Scientist: The starting design is an antibody Fv against the allosteric domain protein of an aspartate carbamoyltransferase regulatory chain from Bacillota.

Target: MLNINSITNGIVIDHISPGNGIKIYYMLELDKADYTVALIMNAQSKKHGCKDMIKIENVLDLDLTALGVMDSNITINLIKDERISEKINLELPHHVEGVLECNNPRCVSTSERNIVHRFSLVDKEKRLYKCDYCDHLYNVED

Starting design: VH: EVTLKESGPALVKPTQTLTLTCTFSGFSSVFVLGGIGWIRQPPGKALEWLANIYSKDRKRYNPSLKNRLTISKDTSKNQVVLTMTNMDPVDTATYYCARLDNDVLFVWGQGTMVTVSS VL: DIQMTQSPSSLSASVGDRVTITCLASEDIYDFLAWYQQKPGKAPKLLIYAADTLQSGVPSRFSGSGSGTDYTLTISSLQPEDFATYYCQQYYSYPPTFGGGTKVEIK

Modelled complex:
């Protein structure tokens, strides 16, 4: 059994769908962090279940708002003094930058290589986003 | 139990720069899932949004005030600073900071009254 | 900018009355609407977000409804502590904008 030290203060990104942990790791630029990060892939959470998990020690400035688009099952655990101080189920963000890409070949964000892709949520229950540049609709599925 | 408190001068002269500080406590990482917004309210009038600051230097300003506003943060001190240049008597208002949660102004500070007059 | 037109600007009602406040957006805001209560001399307090989701600790006599451009805050049975000014706010697009407010006075 792989044994990973508990964190004292920081963030645990839990219940990540298997395979998404590494994508989240790079999206958050955790490979460039100067604080301790553990990426755990295919961890056993129950007898049958598998998940990815990220543990982050002593983080001060990290943006987790886009994770709700990437994986609807994620739970964020805020850790203080080795205890969970808050447990958050992520909601779909109203605005998303740099995570989704527009599929419309006539969109300026598709044709210009340095444009940050921006989307706005238009239907929470259908998980429907609209491209901020061309109004193309995008359904975000797990 | 999240708390926010605005601090700054109560009186500012026209043309001077206003500096306001929002100090927050009661949560570990306010910029992990949200940010801090600034809103003002002239006496007896409606609320007006000024600026938001999020993680990773992401900032949004009210376009009508964009050239007068600067927002910054010091996450190690749990502080956000708003500066507003070239103050005018019409800028007299109560200034609030608030915690953002998915762009909703979830928890507000008690506000600080700023009067702009000679 | 999305303009928020709130009506009425003021109203007087008795304890126990059903009170309805409306908010009209100049374009679709996709249910990204919040309602705030502000008592004299106090900061605003969040009541409702996402058009119809009641914030924790807010009495159930408050409810939100509507879609598209038309949104409504309802107080089902007005209480003395509900004497306040109410604001709607869209948070769909930048800049987020507020309605002009509705002052609720107890008769």
């Amino acid at each position: 059994m792989l044994n990973i030290n508990s964190i004292t203060n920081g963030i645990v990104i839990d219940h990540i769908s298997p395979g998404n942990g590494i994508k989240i790791y790079y999206m958050l630029e955790l490979d460039k962090a100067d604080y301790t990060v553990a990426l755990i892939m295919n961890a056993q959470s129950k007898k049958h279940g598998c998940k990815d998990m990220i543990k982050i020690e002593n983080v001060l400035d990290l943006d987790l708002t886009a994770l709700g688009v990437m994986d609807s099952n994620i739970t964020i655990n805020l850790i203080k003094d080795e205890r969970i101080s808050e447990k958050i189920n992520l909601e779909l963000p109203h605005h998303v930058e740099g995570v989704l890409e527009c599929n419309n070949p006539r969109c300026v964000s598709t044709s210009e290589r340095n444009i940050v892709h921006r989307f706005s949520l238009v239907d929470k229950e259908k998980r429907l986003y609209k491209c901020d540049y061309c109004d193309h609709l995008y359904n975000v599925e797990d | 139990e999240v708390t926010l408190k605005e601090s700054g001068p109560a009186l500012v002269k026209p043309t001077q720069t206003l500096t306001l500080t929002c100090t927050f406590s009661g949560f570990s990482s306010v910029f992990v899932l949200g940010g801090i917004g600034w809103i003002r309210q002239p006496p007896g009038k409606a609320l007006e949004w000024l600026a938001n600051i999020y993680s990773k230097d992401r900032k949004r300003y009210n376009p009508s005030l964009k050239n007068r506003l600067t927002i910054s943060k010091d996450t190690s001190k749990n502080q956000v600073v708003l500066t507003m240049t070239n103050m005018d008597p019409v800028d007299t208002a109560t200034y609030y900071c608030a915690r953002l949660d998915n762009d909703v102004l979830f928890v507000w500070g008690q506000g600080t009254m700023v009067t702009v007059s000679s | 900018d999305i303009q928020m037109t709130q009506s009425p600007s003021s109203l007087s009602a008795s304890v126990g009355d059903r009170v309805t406040i409306t908010c009209l957006a100049s374009e679709d805001i996709y249910d990204f609407l919040a309602w705030y209560q502000q008592k004299p001399g106090k900061a605003p307090k969040l009541l409702i977000y996402a058009a119809d989701t009641l914030q924790s600790g807010v009495p159930s006599r408050f409810s939100g409804s509507g879609s598209g451009t038309d949104y409504t805050l309802t107080i089902s049975s007005l209480q003395p502590e509900d004497f306040a000014t109410y604001y709607c706010q869209q948070y769909y697009s930048y800049p987020p904008t507020f309605g002009g407010g509705t002052k609720v006075e107890i008769k």

How does it sit?

Colleague: All structures and outcomes here are computed, and none is measured. Numbering is sequential along each chain. Binder residues carry VH or VL, and unlabelled residues are the target's.

In CDR-H1, VH Val32 and VH Leu33 rest against helical Leu64. VH Lys73 and VH Arg60 form salt bridges with Asp61 and Glu97, respectively. CDR-H3 meets the loop from Leu92 to His94, while VL aromatics cover His94, His95 and the strand from Ser120 to Val122. Each trial is compared with the template, the best design so far.

Scientist: VH D103N changes a CDR-H3 aspartate that grazes His94 and His95. Is it a gain-of-binding variant?

Colleague: No, it is predicted to lose a great deal of binding. No reliable pose emerges. The charge may matter near those histidines, though such faint contacts don't explain so large a loss.

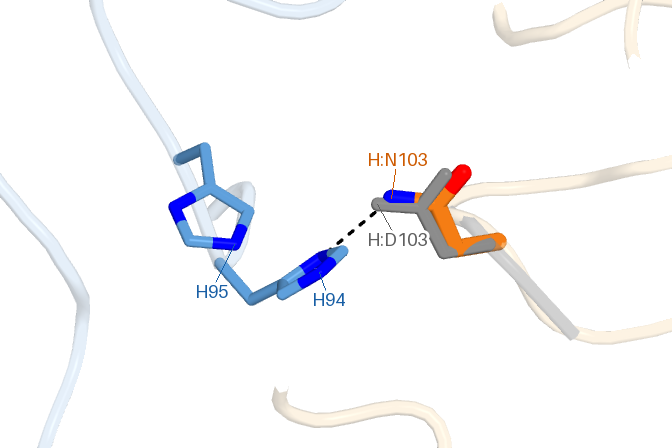
VH D103N near His94 and His95, with the old side chain gray, the new one orange and target residues blue. Only one of the repeated predictions is pictured each time, with dashes for its possible hydrogen bonds; the description keeps to bonds found in a majority of the models.

Scientist: VH R58N replaces a CDR-H2 arginine that just reaches Asp63 and Glu97. Is that bad news?

Colleague: Yes, very bad news for predicted binding. The variant cannot be placed with confidence. Arginine probably offers these acidic residues a positive charge that attracts even without close contact.

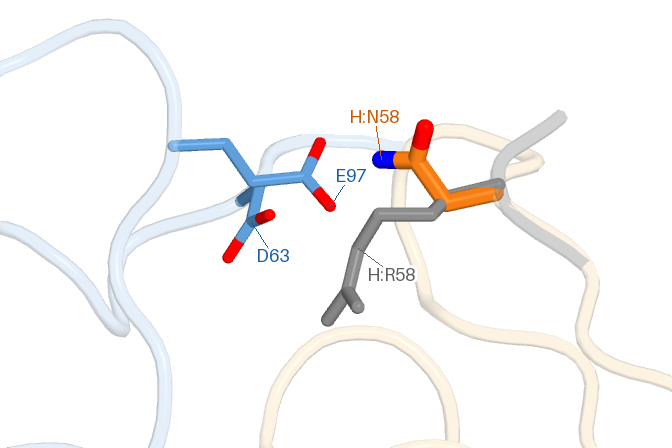
VH R58N, laid onto the template's pose, near Asp63 and Glu97.

Scientist: In CDR-H3, VH Asn102 hydrogen-bonds to the backbone of Leu92 and His94 and lies against Pro93 and His94. Is VH N102L an improvement or a regression?

Colleague: A large predicted regression, with no dependable pose. Leucine's side chain cannot make those hydrogen bonds, which likely anchor the loop.

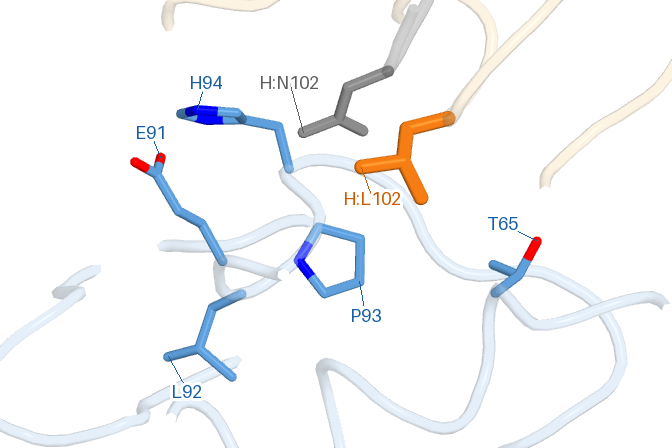
VH N102L beside Leu92, Pro93 and His94.

Scientist: VH S55A changes a CDR-H2 serine that touches and hydrogen-bonds to Asp63. Would you keep it or drop it?

Colleague: Keep it; predicted binding improves, and this becomes the template. Alanine stays against Asp63 without the hydrogen bond. Perhaps that bond doesn't repay the cost of stripping water from the hydroxyl.

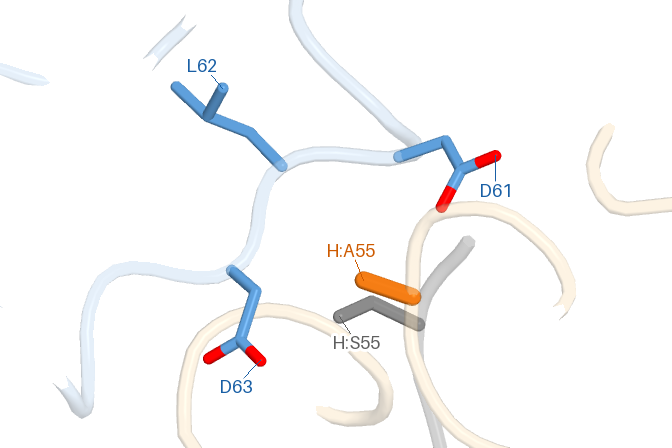
VH S55A beside Asp61, Leu62 and Asp63.

Scientist: VH Phe27, in CDR-H1, has no lasting target contact. What happens to affinity with VH F27Y?

Colleague: Predicted affinity holds steady, so the template stays. Tyrosine only brushes Leu78, Lys80 and Ser85, probably too lightly to matter.

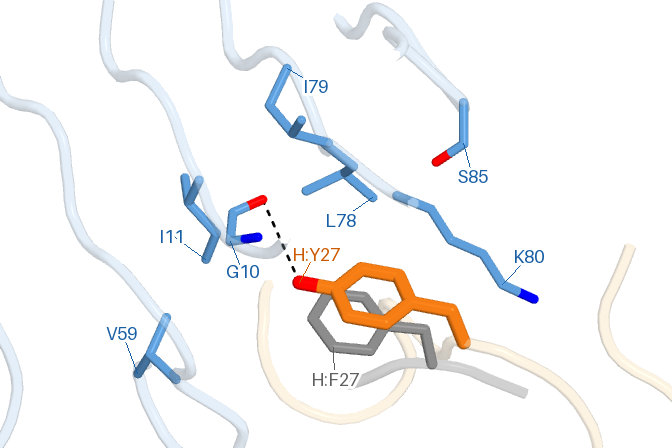
VH F27Y near Leu78, Lys80 and Ser85.

Scientist: Does VH F27H, at that same unengaged phenylalanine, improve or worsen binding?

Colleague: Neither; the prediction looks neutral. Histidine skims Leu78 and Glu86, and VH Asp103 loses a hydrogen bond to His94 at no evident cost. VH position 27 seems peripheral.

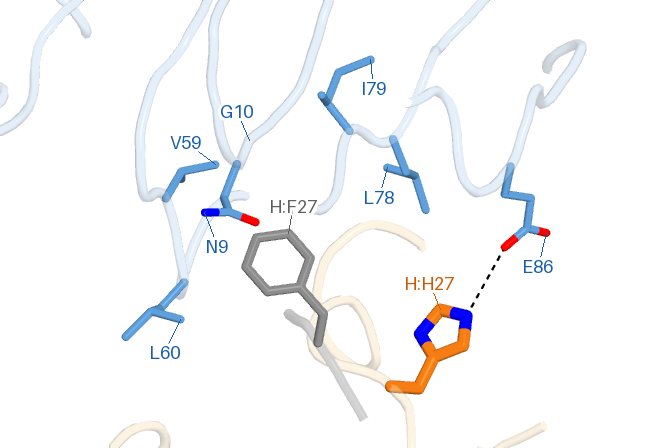
VH F27H near Leu78 and Glu86.

Scientist: In CDR-L3, VL Tyr92 touches Ser120, hydrogen-bonds to Lys130, and bonds through its backbone to His94 and His95. Does VL Y92R count as a gain?

Colleague: No, modelled binding is about the same. Arginine keeps the backbone bond to His94 but puts its charge near positive Lys130, and VH Asp103 loses its His94 bond. The tyrosine's side-chain contacts appear dispensable.

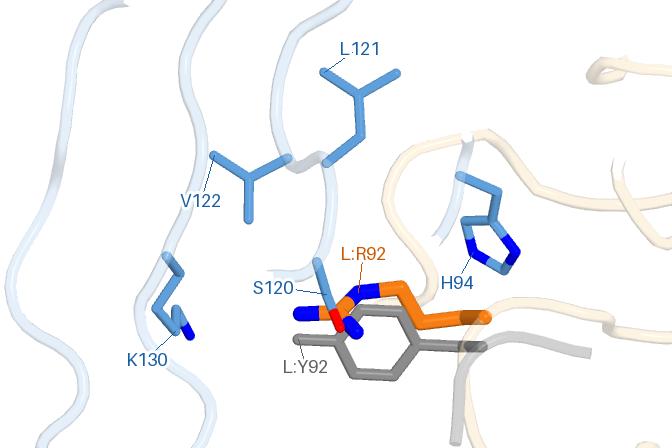
VL Y92R near His94, Ser120 and Lys130.

Scientist: VH Phe31 in CDR-H1 grazes Asp61, Leu62 and Asp63, while VL Tyr91 in CDR-L3 meets His94 through packing and a backbone hydrogen bond. Is VH F31W + VL Y91F bad news?

Colleague: No, the prediction is good news, and both enter the template. VH Trp31 settles against Leu60 and Asp61, and VL Phe91 still touches His94, here without the backbone bond. VH Leu33 loses contact with Thr65, and VH Asp103 its His94 bond. The larger ring may help, but neither change is tested alone.

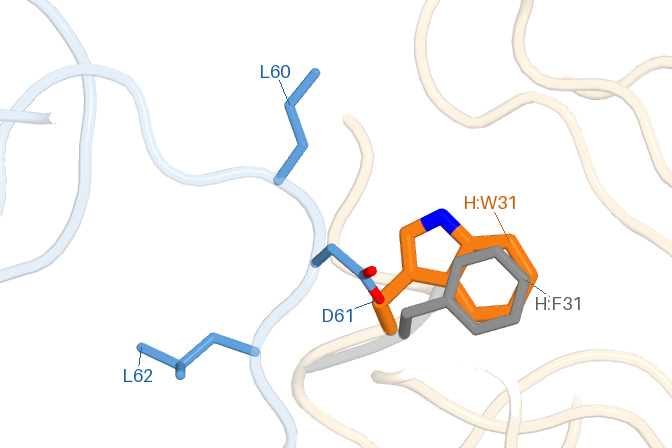
VH F31W beside Leu60, Asp61 and Leu62.

Scientist: VH N102T replaces the asparagine that touches Pro93 and holds the Leu92 and His94 backbone. Improvement or regression?

Colleague: A severe predicted regression. No convincing pose results. Threonine is polar, but probably too short and branched to reproduce the amide's bonds.

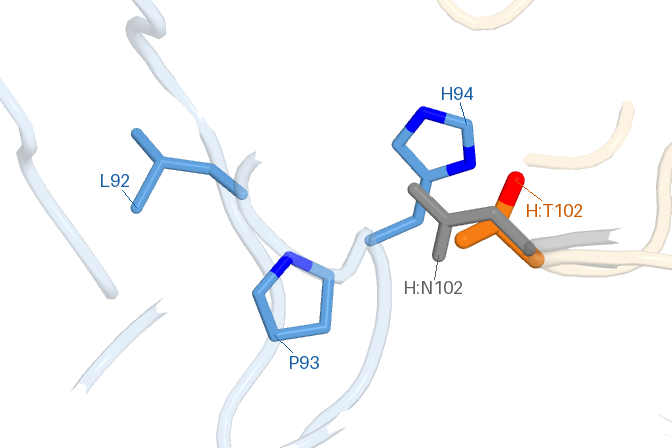
VH N102T, laid onto the template's pose, near Leu92, Pro93 and His94.

Scientist: VH N102L returns on the current template, replacing that same backbone-bonded asparagine. Keep or drop?

Colleague: Drop it; predicted binding suffers. This time leucine lies against Thr65 and Pro93, its backbone bonds to His94, and VH Leu33 regains Thr65. Packing apparently cannot replace the amide's hold on the target backbone.

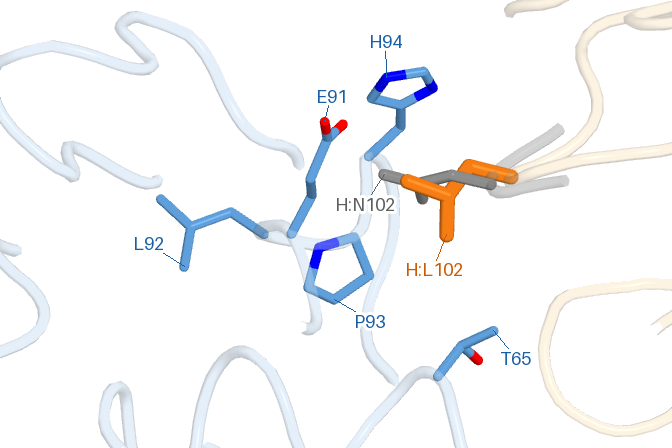
VH N102L near Thr65, Pro93 and His94.

Scientist: VH Ser29, in CDR-H1, scarcely reaches Leu78 and Glu86. What does VH S29N do to affinity?

Colleague: Computed affinity rises, making this the template. Asparagine hydrogen-bonds to the Leu60 backbone. VH Ser28 and VH Val32 now touch Leu78, and VH Ser28 bonds to Ser85, so the new anchor may seat the whole loop better.

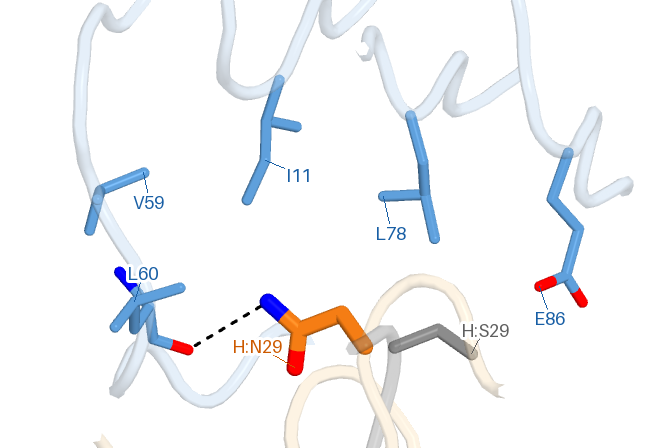
VH S29N near Leu60, Leu78 and Glu86.

Scientist: VL Y30R replaces a CDR-L1 tyrosine resting on Val122. Does it improve or worsen binding?

Colleague: It worsens predicted binding. Arginine leaves Val122 and only grazes Lys130, while VL Tyr92 loses Ser120 and Lys130. A ring likely suits the valine better than a positive charge near a lysine.

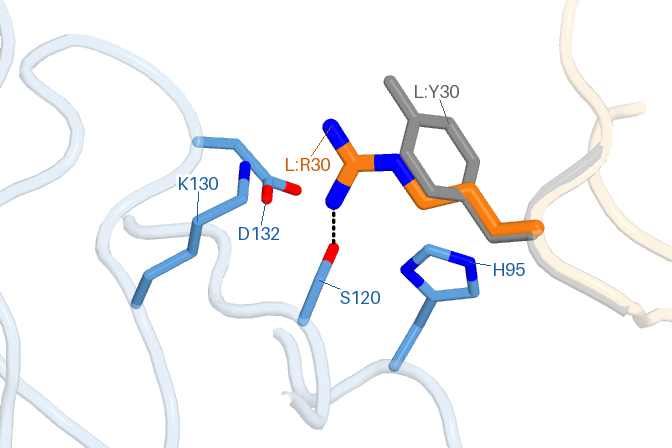
VL Y30R near Ser120 and Lys130, with the template laid onto the variant's pose.

Scientist: VH Lys56 in CDR-H2 bonds through its backbone to Asp61. VL Phe91 now does likewise to His94, which it also touches. Is VH K56H + VL F91Q a gain-of-binding variant?

Colleague: No, it is predicted to be neutral, and neither change is kept. VH His56 retains the Asp61 bond and touches Leu62, and VH Ser28 reaches Glu86. VL Gln91 trades the His94 contacts for a backbone bond to His95. Gains and losses may cancel, or both changes may matter little.

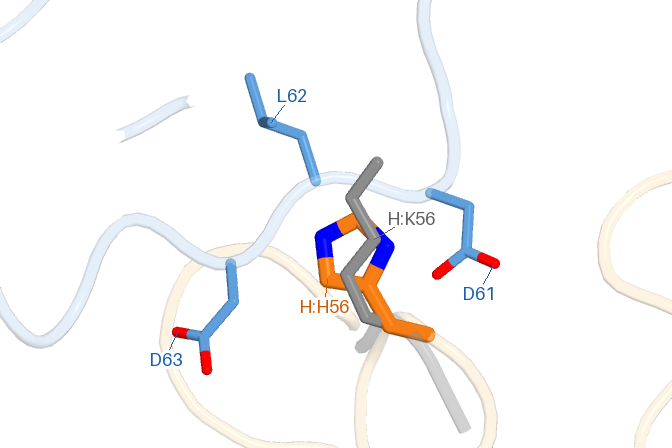
VH K56H beside Asp61, Leu62 and Asp63.

Scientist: VL Tyr92 touches His94 and Ser120, bonds to Lys130, and holds His94 and His95 through its backbone. Is VL Y92H bad news?

Colleague: No, it's good news for predicted binding, and joins the template. Histidine keeps only the backbone bond to His95. However, VH Asp103 now touches His95, the VL Phe91 backbone bonds to it, and VH Arg60 meets Arg118. A compact ring may let its neighbours settle closer than tyrosine or arginine does.

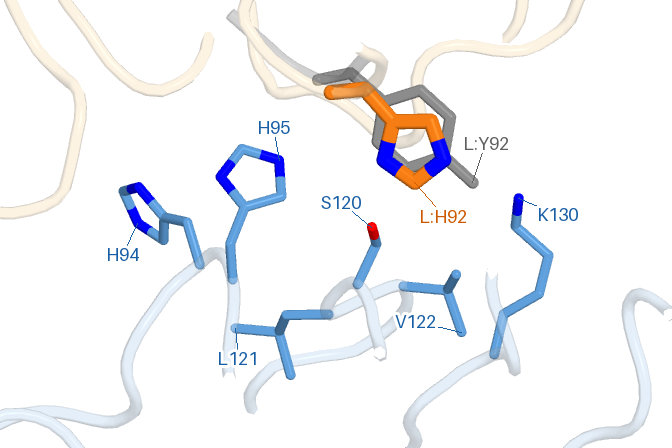
VL Y92H near His94, His95, Ser120 and Lys130.

Scientist: VH N29A removes the amide bonded to the Leu60 backbone. Is that an improvement or a regression?

Colleague: A predicted regression. Alanine merely skims Leu78, Glu86 and Ile88, which suggests the hydrogen bond is useful.

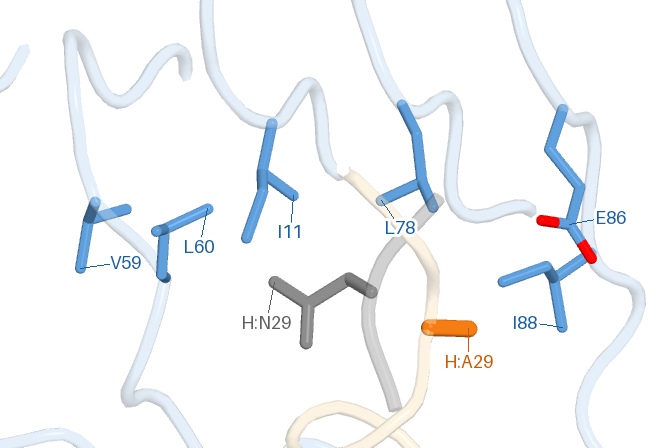
VH N29A near Leu60, Leu78, Glu86 and Ile88.

Scientist: VH Asn102 still grips the Leu92 and His94 backbone, lies against Pro93 and His94, and makes further bonds to His94. Would you keep VH N102D?

Colleague: Drop it; predicted binding suffers badly. Aspartate retains the Pro93 and His94 contacts but loses the Leu92 bond, plausibly because its side chain cannot donate a hydrogen bond. VH Asn29 also switches from Leu60 to Glu86, and VH Asp103 loses a bond to His95. Burying a charge may add to the cost.

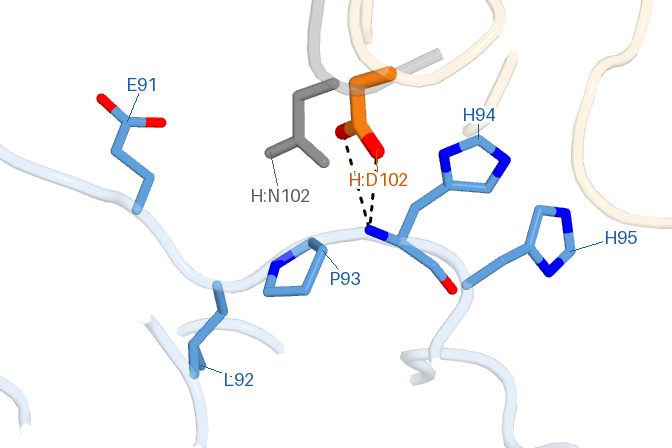
VH N102D beside Leu92, Pro93, His94 and His95.

Scientist: What happens to affinity when VH N29Y replaces the asparagine holding the Leu60 backbone?

Colleague: Predicted affinity falls. Tyrosine leans on Leu60 and Leu78 without the hydrogen bond. As with alanine, that missing bond is the likely cause.

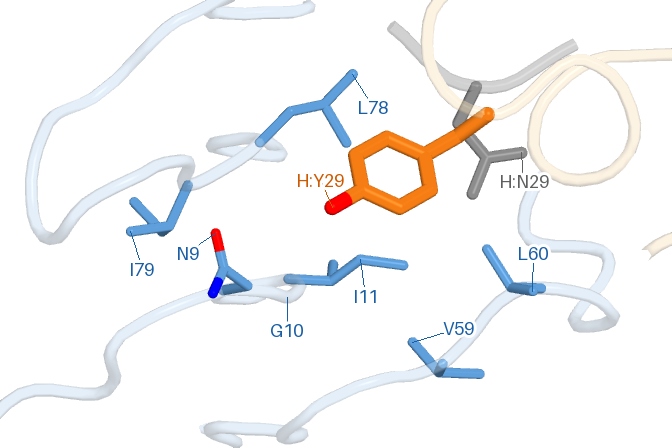
VH N29Y near Leu60 and Leu78.

Scientist: Which design is best overall?

Colleague: The one carrying VH S29N + VH F31W + VH S55A + VL Y91F + VL Y92H. It is predicted to bind far better than the start, with a confidently modelled interface.

Final design: VH: EVTLKESGPALVKPTQTLTLTCTFSGFSNVWVLGGIGWIRQPPGKALEWLANIYAKDRKRYNPSLKNRLTISKDTSKNQVVLTMTNMDPVDTATYYCARLDNDVLFVWGQGTMVTVSS VL: DIQMTQSPSSLSASVGDRVTITCLASEDIYDFLAWYQQKPGKAPKLLIYAADTLQSGVPSRFSGSGSGTDYTLTISSLQPEDFATYYCQQFHSYPPTFGGGTKVEIK

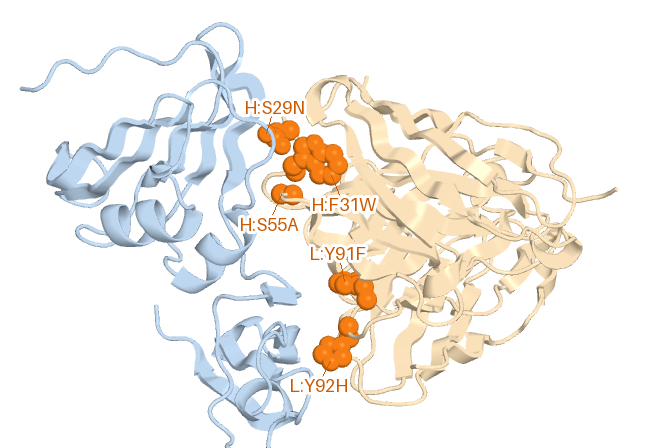
The final complex, with the target pale blue, the binder pale orange and side chains that differ from the start as orange spheres.

Scientist: What does this target want from a binder?

Colleague: The predictions favor asparagines that reach its loop backbone: VH Asn102 at Leu92 and His94 above all, and VH Asn29 at Leu60. They favor positive side chains facing Asp61, Asp63 and Glu97, where VH Arg58, VH Arg60 and VH Lys73 end up in salt bridges, though only VH Arg58 is tested. Beside His95, they favor keeping VH Asp103.

Nonpolar contact comes from VH Val32 and VH Leu33 around Leu64, VL Phe32 on His94 and Leu121, and VL Tyr30 on Val122. Alanine suits VH position 55, and histidine suits VL position 92. VH Trp31 and VL Phe91 are supported only as a pair.

The predictions argue against neutralizing VH Arg58 or VH Asp103, swapping VL Tyr30 for arginine, or trading either asparagine's hydrogen bonds for bulk. At VH position 102, even the similarly shaped aspartate is one to avoid.